Engineer: The target is a DUF4219 domain-containing protein from Prunus dulcis: MASEPGTAELRTPVFNGENYEFWSIRMKTILKSHGLWDLVENGFDVSDPKPGKEEEEGSKVAEVEKSTMAEILMKDARALGLIQSAVSDQIFPKILNEETSKGAWDILKQEFRGDK

The starting nanobody, numbered sequentially along its chain, is: QVQLVESGGGLVQAGGSLRLSCAVSGRTSGVHVTGWFRQAPGKEREFVATINLLVDVTLYADSVKGRFTISRDTAKNMVFLQMNSLKIEDTALYYCAVQGPGRVFLRESPDEYDYWGQGTQVTVSS

A model of the two together, with the target as the first chain:
């Protein structure tokens, strides 16, 4: 049960708290290959207009904003899932409350860059 | 410090087509929204089309719907405006513009765009 025979077990790159710089470069490359790195690095800002423009209900602009937000949230969830799958169970608690990919990424960067 | 350069303008007969290009360079990380605007002599700058580069959502001015298409090339950091069925009224200086980093919502007001190109002239003749 504890043995790992010669089977070709797939292993994801997993950050265990060591070699952050190597892990982060590899993880950036993976996120770029999915078209997700820009979202992770820069995040997105949805604090602009207040949601009190109901008199434009059903308008083209309101529909576009709703569609834009839904698509961004799904894309960010994909990025967040990739980051979460790339950390060990010992590291995951540090990012478990982060609801955005940028939030999770920045926690790891702030905690481990340069020193650890 | 984003720099934008438009190209592809020129003289074309009514009913013809042109394709404008916007090359975006410099600090482009986090730039998600690119728009096209135009300004005819004696008129204010008006919205033409805009795109969110994260999710490819688009918005068009009513005057160009069905005739113009905004698109992008992810590999070359370029945004395009395909203009078909051109009319004399489409004659203007065409600008591309981008919103600052992190912003994601498509806006029709020029005031919501932070970086602008120099413009490329489109002249439609009868």
């Amino acid at each position: 049960m504890a043995s790992e025979p010669g089977t070709a077990e797939l292993r994801t790159p997993v950050f265990n708290g060591e070699n952050y710089e190597f892990w982060s470069i590899r993880m950036k490359t993976i996120l770029k290959s999915h078209g997700l790195w820009d979202l992770v690095e820069n995040g997105f800002d949805v604090s602009d207009p207040k949601p009190g423009k109901e008199e434009e209900e059903g308008s083209k602009v309101a529909e576009v904003e709703k569609s834009t937000m839904a698509e961004i949230l799904m894309k960010d969830a994909r990025a967040l899932g990739l980051i979460q799958s790339a950390v060990s169970d010992q590291i995951f608690p540090k990012i478990l409350n982060e609801e955005t990919s940028k939030g999770a990424w920045d926690i790891l960067k702030q905690e481990f860059r340069g020193d650890k | 410090q984003v720099q934008l350069v438009e190209s592809g303008g020129g003289l074309v007969q009514a009913g013809g087509s042109l394709r404008l290009s916007c090359a975006v360079s410099g600090r482009t990380s986090g730039v998600h929204v690119t728009g096209w605007f135009r300004q005819a002599p004696g008129k204010e700058r008006e919205f033409v089309a805009t795109i969110n580069l994260l999710v490819d959502v688009t918005l068009y001015a009513d005057s160009v719907k069905g005739r113009f298409t905004i698109s992008r090339d992810t590999a070359k950091n370029m945004v395009f405006l395909q203009m078909n069925s051109l009319k004399i009224e489409d004659t203007a200086l065409y600008y591309c513009a981008v919103q600052g980093p992190g912003r994601v919502f498509l806006r029709e007001s020029p005031d919501e765009y932070d970086y602008w190109g120099q413009g490329t002239q489109v002249t439609v003749s009868s």

Analyst: All the structures and binding effects discussed here are predictions, and none comes from a measurement.

Engineer: The first trial is N52A+L59F, in the binder's CDR2. How does it compare with the parent, our best design so far?

Analyst: The pair is expected to hurt. Phe59 keeps the leucine's contact with target Lys60 and adds Val61 and Val64, while Ala52 loses a faint touch on target Ile72. The added packing leaves the setback unexplained, and neither swap is isolated.

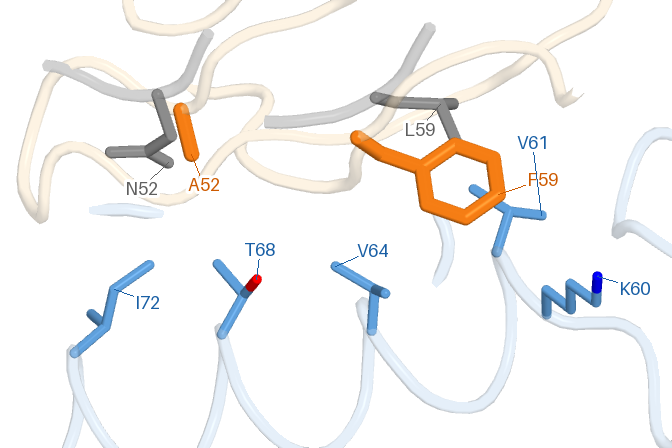
N52A+L59F near target Lys60, Val61, Val64, Thr68 and Ile72, with old side chains gray, new ones orange and target residues blue. Each close-up shows one of several predicted models, with close polar atoms joined by dashes; the text counts only contacts that most of the models share.

Engineer: What about V55R, in the same loop?

Analyst: That is predicted to be strongly deleterious. Binder Val55 rests against target Glu71 and Ile72, and with arginine no reliable pose emerges. A long, charged side chain probably suits this helix surface poorly, despite the nearby glutamate.

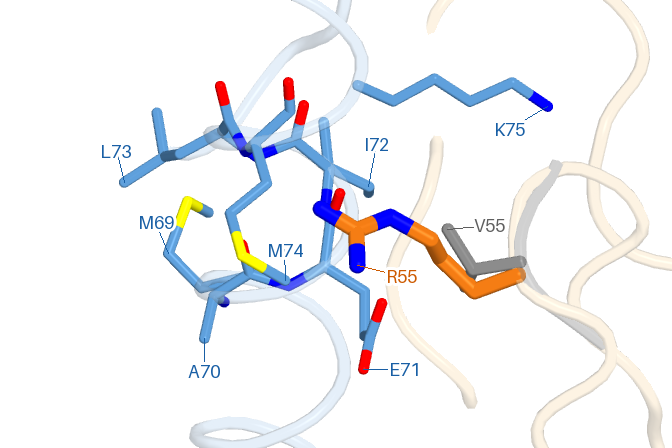
V55R laid onto the parent's pose, near target Glu71, Ile72 and Lys75.

Engineer: And S109Y, in CDR3?

Analyst: It is predicted to be neutral, so the parent stays. Binder Ser109 has no consistent partner, whereas tyrosine hydrogen-bonds to target Glu55. An exposed bond like this may gain little over bonding to water.

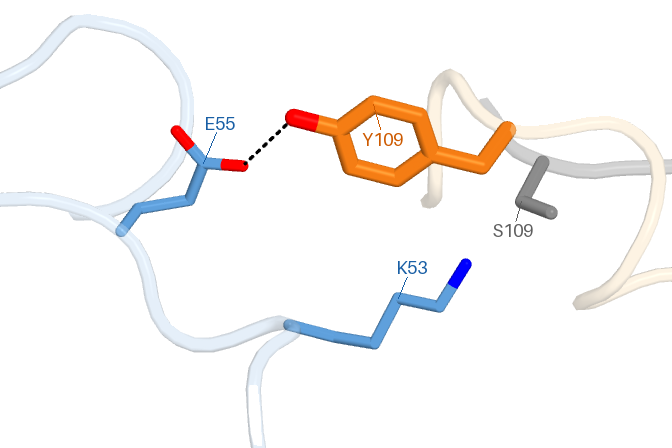
S109Y beside target Lys53 and Glu55.

Engineer: How does S29Q+V55K fare?

Analyst: It is expected to hurt badly, and its placement is uncertain. In the parent, CDR1's Ser29 hydrogen-bonds to target Asp38, Glu41 and Asn42. Either swap could be responsible, though lysine echoes the trouble with arginine at binder position 55.

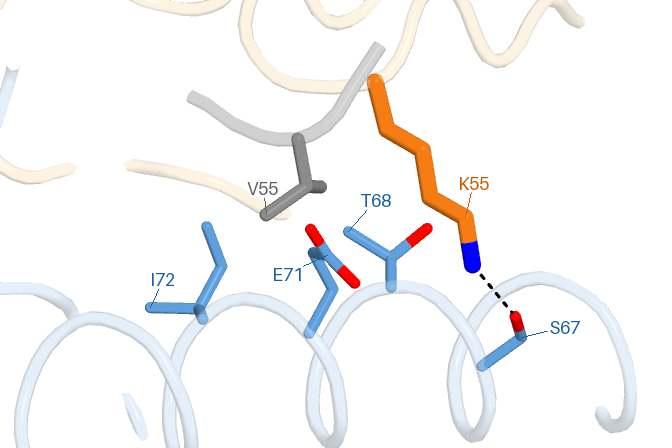
V55K near target Ser67, Thr68, Glu71 and Ile72.

Engineer: Does V104I, in CDR3, change anything?

Analyst: The predicted effect is neutral, and valine stays. Isoleucine sits against target Phe44 and Ile72 just as valine does, adding a backbone hydrogen bond to Asp48. This hydrophobic patch seems to accept either branched side chain.

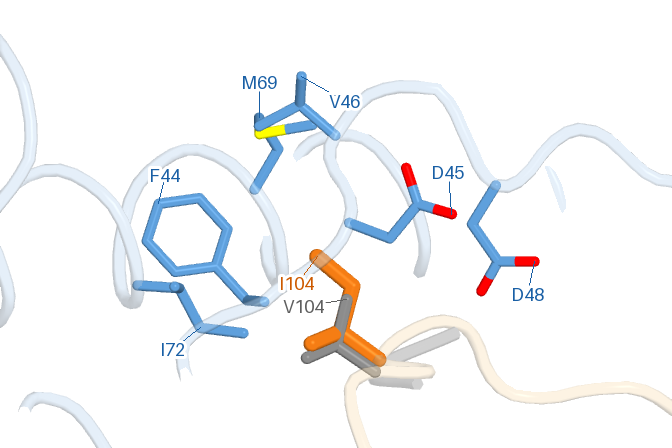
V104I with target Phe44, Asp48 and Ile72.

Engineer: Then V104R+F105L?

Analyst: Together they are predicted to be severely deleterious, leaving no trustworthy pose. The parent's Phe105 lies against target Val46, Glu65 and Met69. Leucine shrinks that side chain while arginine brings charge to Val104's hydrophobic patch. I suspect the charge, but the swaps aren't separated.

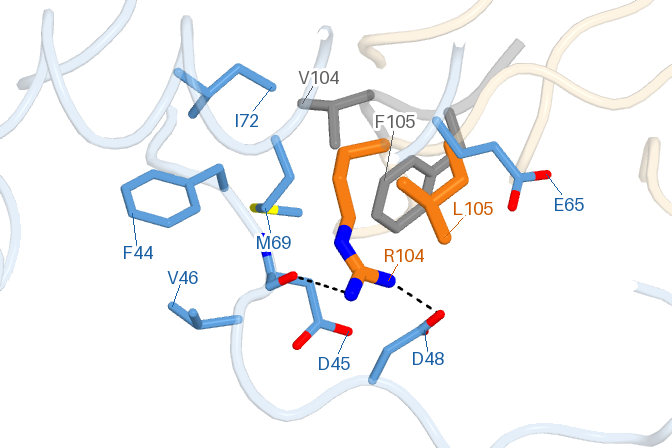
V104R+F105L near target Phe44, Val46, Glu65, Met69 and Ile72.

Engineer: What happens with S29T+L54D?

Analyst: Expect this to hurt a great deal, with no dependable binding arrangement. Leu54, in CDR2, normally nestles against target Leu39 and Ile72, its backbone bonding to Lys75. Burying aspartate there would probably be costly, although threonine might also disturb Ser29's hydrogen bonds.

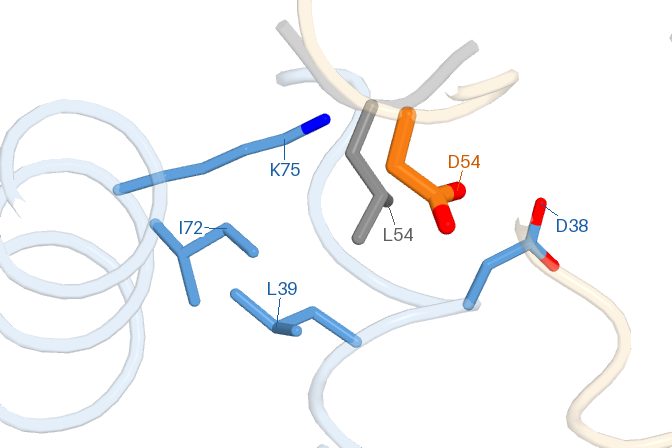
L54D among target Asp38, Leu39, Ile72 and Lys75.

Engineer: And L106F, in CDR3?

Analyst: It is predicted to be deleterious. Leucine and phenylalanine both meet target Val64, so the ring finds no new partner. The contacts alone don't explain the loss.

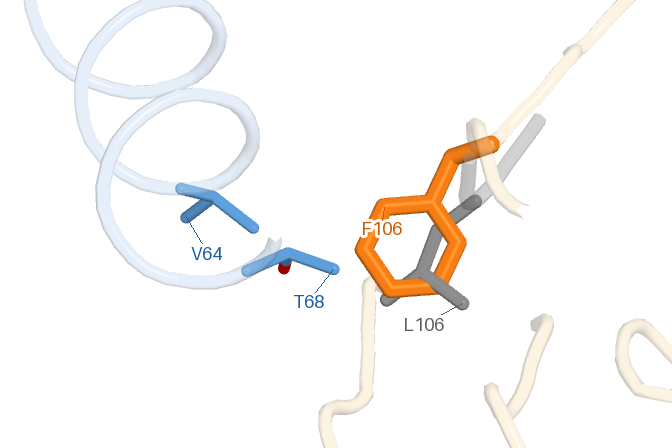
L106F beside target Val64 and Thr68.

Engineer: What about L106I+R107P?

Analyst: That combination is expected to hurt greatly. Binder Arg107 lies against target Pro49 and forms a salt bridge with Glu65, and proline keeps neither contact. Ile106 only grazes target Val61, Val64 and Thr68. Lost charge pairing, looser packing and proline's backbone constraint could all contribute.

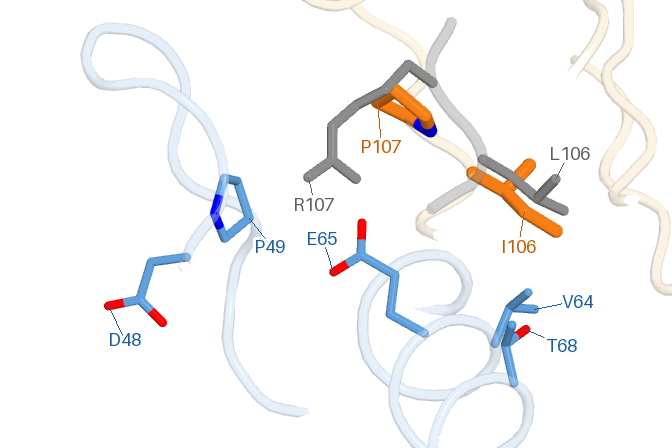
L106I+R107P near target Pro49, Val64, Glu65 and Thr68.

Engineer: How about G102R+S109Y, both in CDR3?

Analyst: This is predicted to be beneficial and becomes the parent. Arg102 preserves glycine's backbone bond with target Asp45, lies along Gly43 and Phe44, and hydrogen-bonds to the backbones of Asn42 and Phe44. Tyr109 merely brushes target Lys53. Since S109Y alone is predicted to be neutral, arginine probably supplies the gain by gripping this target loop.

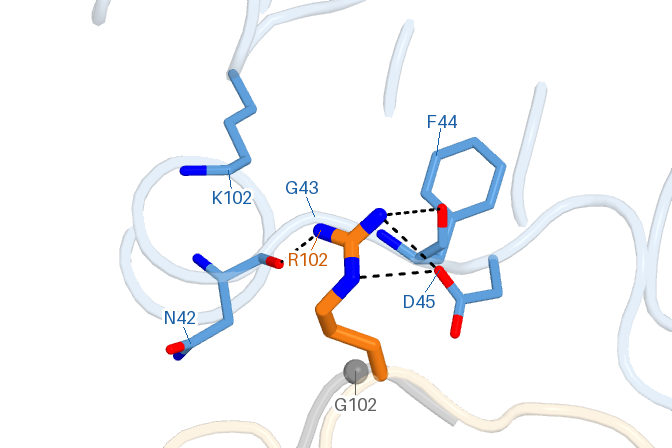
G102R against target Asn42, Gly43, Phe44 and Asp45.

Engineer: What does V57I do in CDR2?

Analyst: It is expected to help, and we carry it forward. Valine only skims target Val64, Ser67 and Thr68, while isoleucine settles against Thr68 and Glu71. One extra carbon apparently closes a gap against the helix, even as binder Leu59 and Tyr60 lose contact with target Lys60.

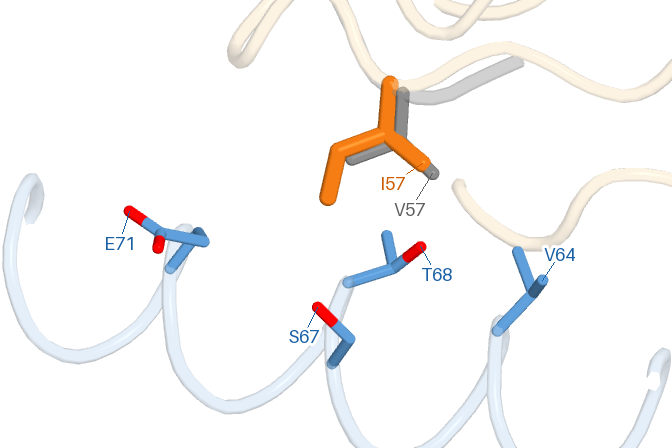
V57I beside target Val64, Ser67, Thr68 and Glu71.

Engineer: And F105R on that parent?

Analyst: The prediction is neutral, so phenylalanine stays. Arginine trades packing on target Glu65 and Met69 for a salt bridge with Glu54, while CDR1 loses hydrogen bonds to target Asp38 and Glu41. Gains and losses may cancel, and the ring appears replaceable.

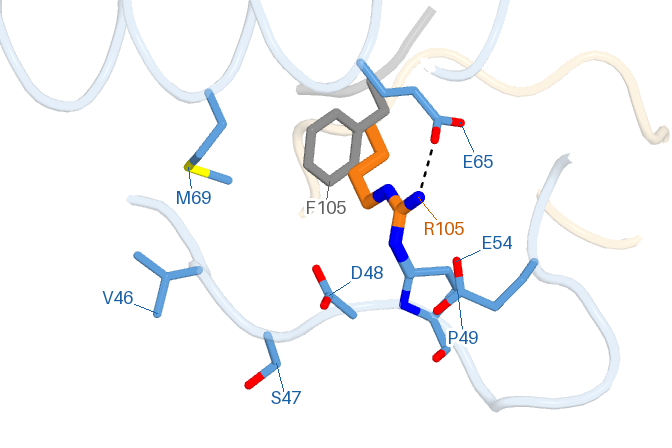
F105R near target Glu54, Glu65 and Met69.

Engineer: What comes of H32F+E112S, in CDR1 and CDR3?

Analyst: The pair is predicted to be beneficial, and both swaps join the parent. Phe32 leans on target Asp38, replacing histidine's hydrogen bonds to that residue and the Gly43 backbone. Ser112 gives up most of glutamate's contact with target Lys50 but removes a negative charge near Asp48. Better packing, less repulsion or both could explain it.

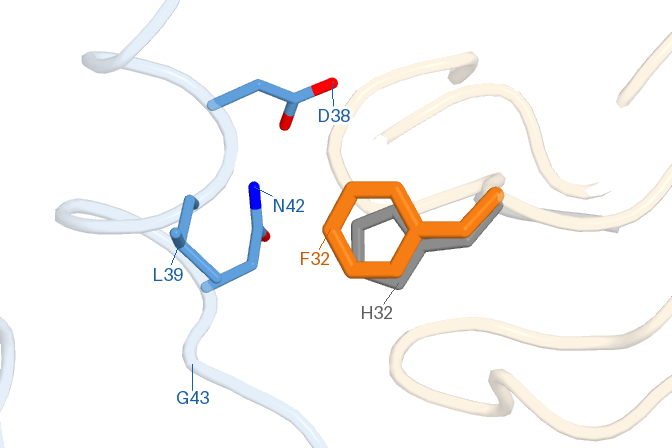
H32F with target Asp38, Leu39, Asn42 and Gly43.

Engineer: Suppose we take F32H+L54F?

Analyst: That is expected to hurt. The restored His32 hardly reaches target Asp38. Phe54 still meets target Leu39 and Ile72, but packs against Lys75 in place of the backbone hydrogen bond. Either change could account for the decline.

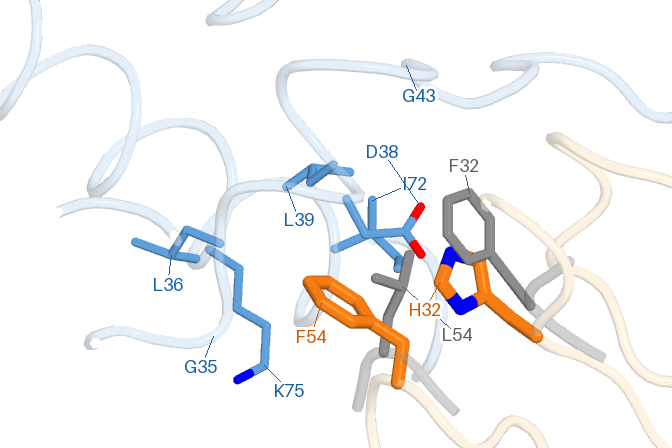
F32H+L54F near target Asp38, Leu39, Ile72 and Lys75.

Engineer: And Y109F?

Analyst: Dropping the hydroxyl is predicted to be neutral, and tyrosine remains. Phenylalanine makes fuller contact with target Lys53, yet serine, tyrosine and phenylalanine all seem acceptable at this binder position.

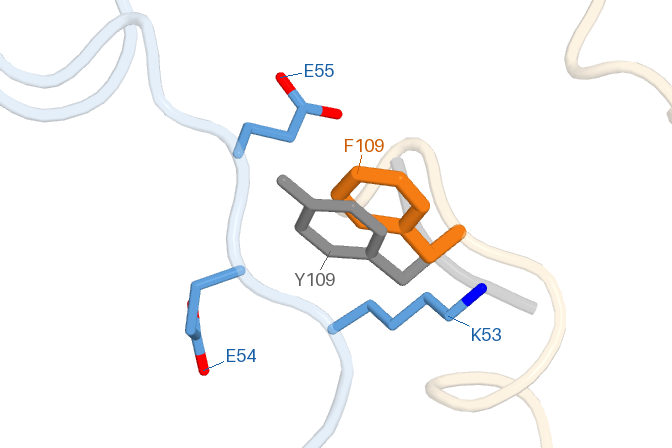
Y109F beside target Lys53, Glu54 and Glu55.

Engineer: What is the outcome for F32S+R103Y?

Analyst: They are predicted to be deleterious together. Ser32 loses the ring's contact with target Asp38. In CDR3, Arg103 pairs with target Asp48 and lies along Pro49 and Lys50, whereas tyrosine packs against Asp45, Ser47 and Pro49 without a salt bridge. Both losses are plausible causes.

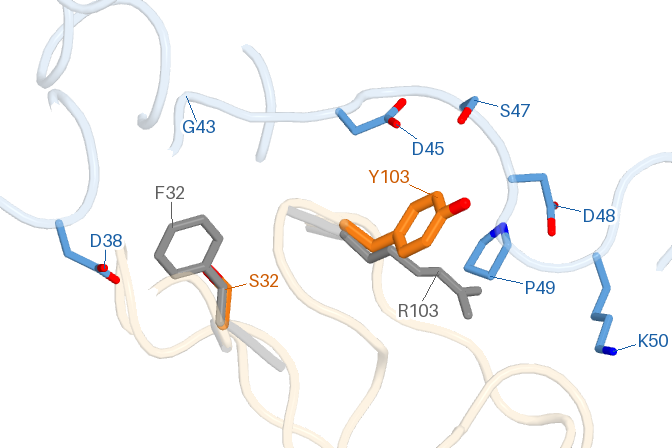
F32S+R103Y near target Asp38, Asp45, Ser47, Asp48 and Pro49.

Engineer: How does R102Y fare?

Analyst: It is expected to hurt. In this parent, Arg102 forms a salt bridge with target Asp45 and covers Gly43 and Phe44. Tyrosine keeps the backbone bond but packs only against Asn42, and binder Ser29 and Gly30 lose hydrogen bonds too. That suggests bulk alone can't replace arginine's charge and flexibility.

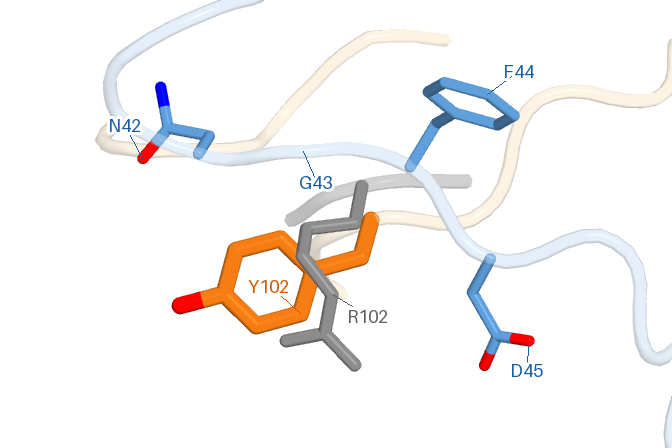
R102Y against target Asn42, Gly43, Phe44 and Asp45.

Engineer: And S29R+G30Y, in CDR1?

Analyst: The predicted effect is deleterious. Arg29 forms a salt bridge with target Glu41 and Tyr30 rests on Asn42, but both positions lose their hydrogen bonds to Asp38. Binder Phe32 and Leu54 also lose packing, so the larger residues may push neighboring loops out of place.

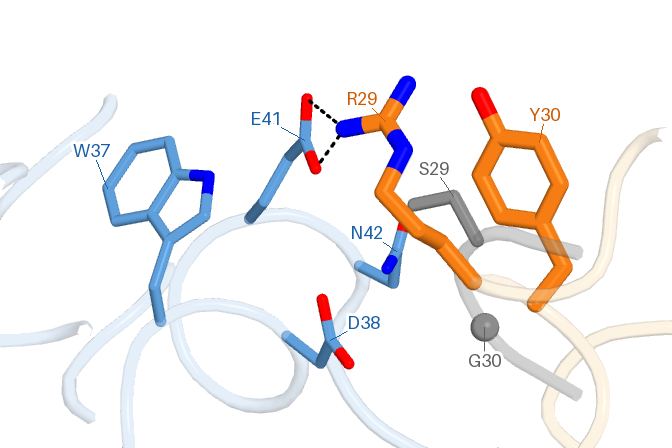
S29R+G30Y near target Trp37, Asp38, Glu41 and Asn42.

Engineer: Which design is best overall?

Analyst: The one carrying H32F+V57I+G102R+S109Y+E112S. It is predicted to bind far better than the start, with a confidently modelled interface.

Its sequence is: QVQLVESGGGLVQAGGSLRLSCAVSGRTSGVFVTGWFRQAPGKEREFVATINLLVDITLYADSVKGRFTISRDTAKNMVFLQMNSLKIEDTALYYCAVQGPRRVFLREYPDSYDYWGQGTQVTVSS

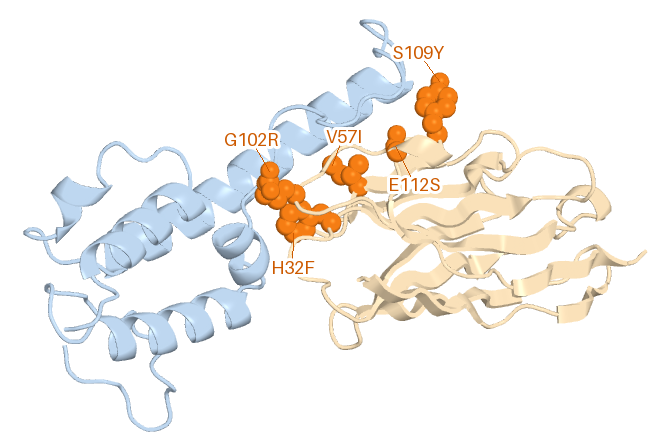
The final complex, with the target pale blue, the binder pale orange and side chains that differ from the start as orange spheres.

Engineer: So what does this target want from a binder?

Analyst: The predictions favor aliphatic side chains against its helices: binder Leu54, Val55 and either valine or isoleucine at 104 around target Ile72, Ile57 against Thr68, and Leu106 against Val64.

Along the target's acidic loop, they favor binder Arg102 at Asp45, Arg103 at Asp48, and Arg107 bridging Asp48 and Glu65. In CDR1, they favor small Ser29 and Gly30 bonding to target Asp38, with Phe32 alongside. Support for positions 29, 30, 32, 54, 103, 107 and the uncharged Ser112 comes from paired swaps, so it is less certain. Binder positions 105 and 109 appear more tolerant.

They argue against charge at binder position 55 and probably at 54 and 104, against the aromatic swaps at 102 and 106, and tentatively against bulk at 29 and 30. An extra contact alone is no assurance of better predicted binding.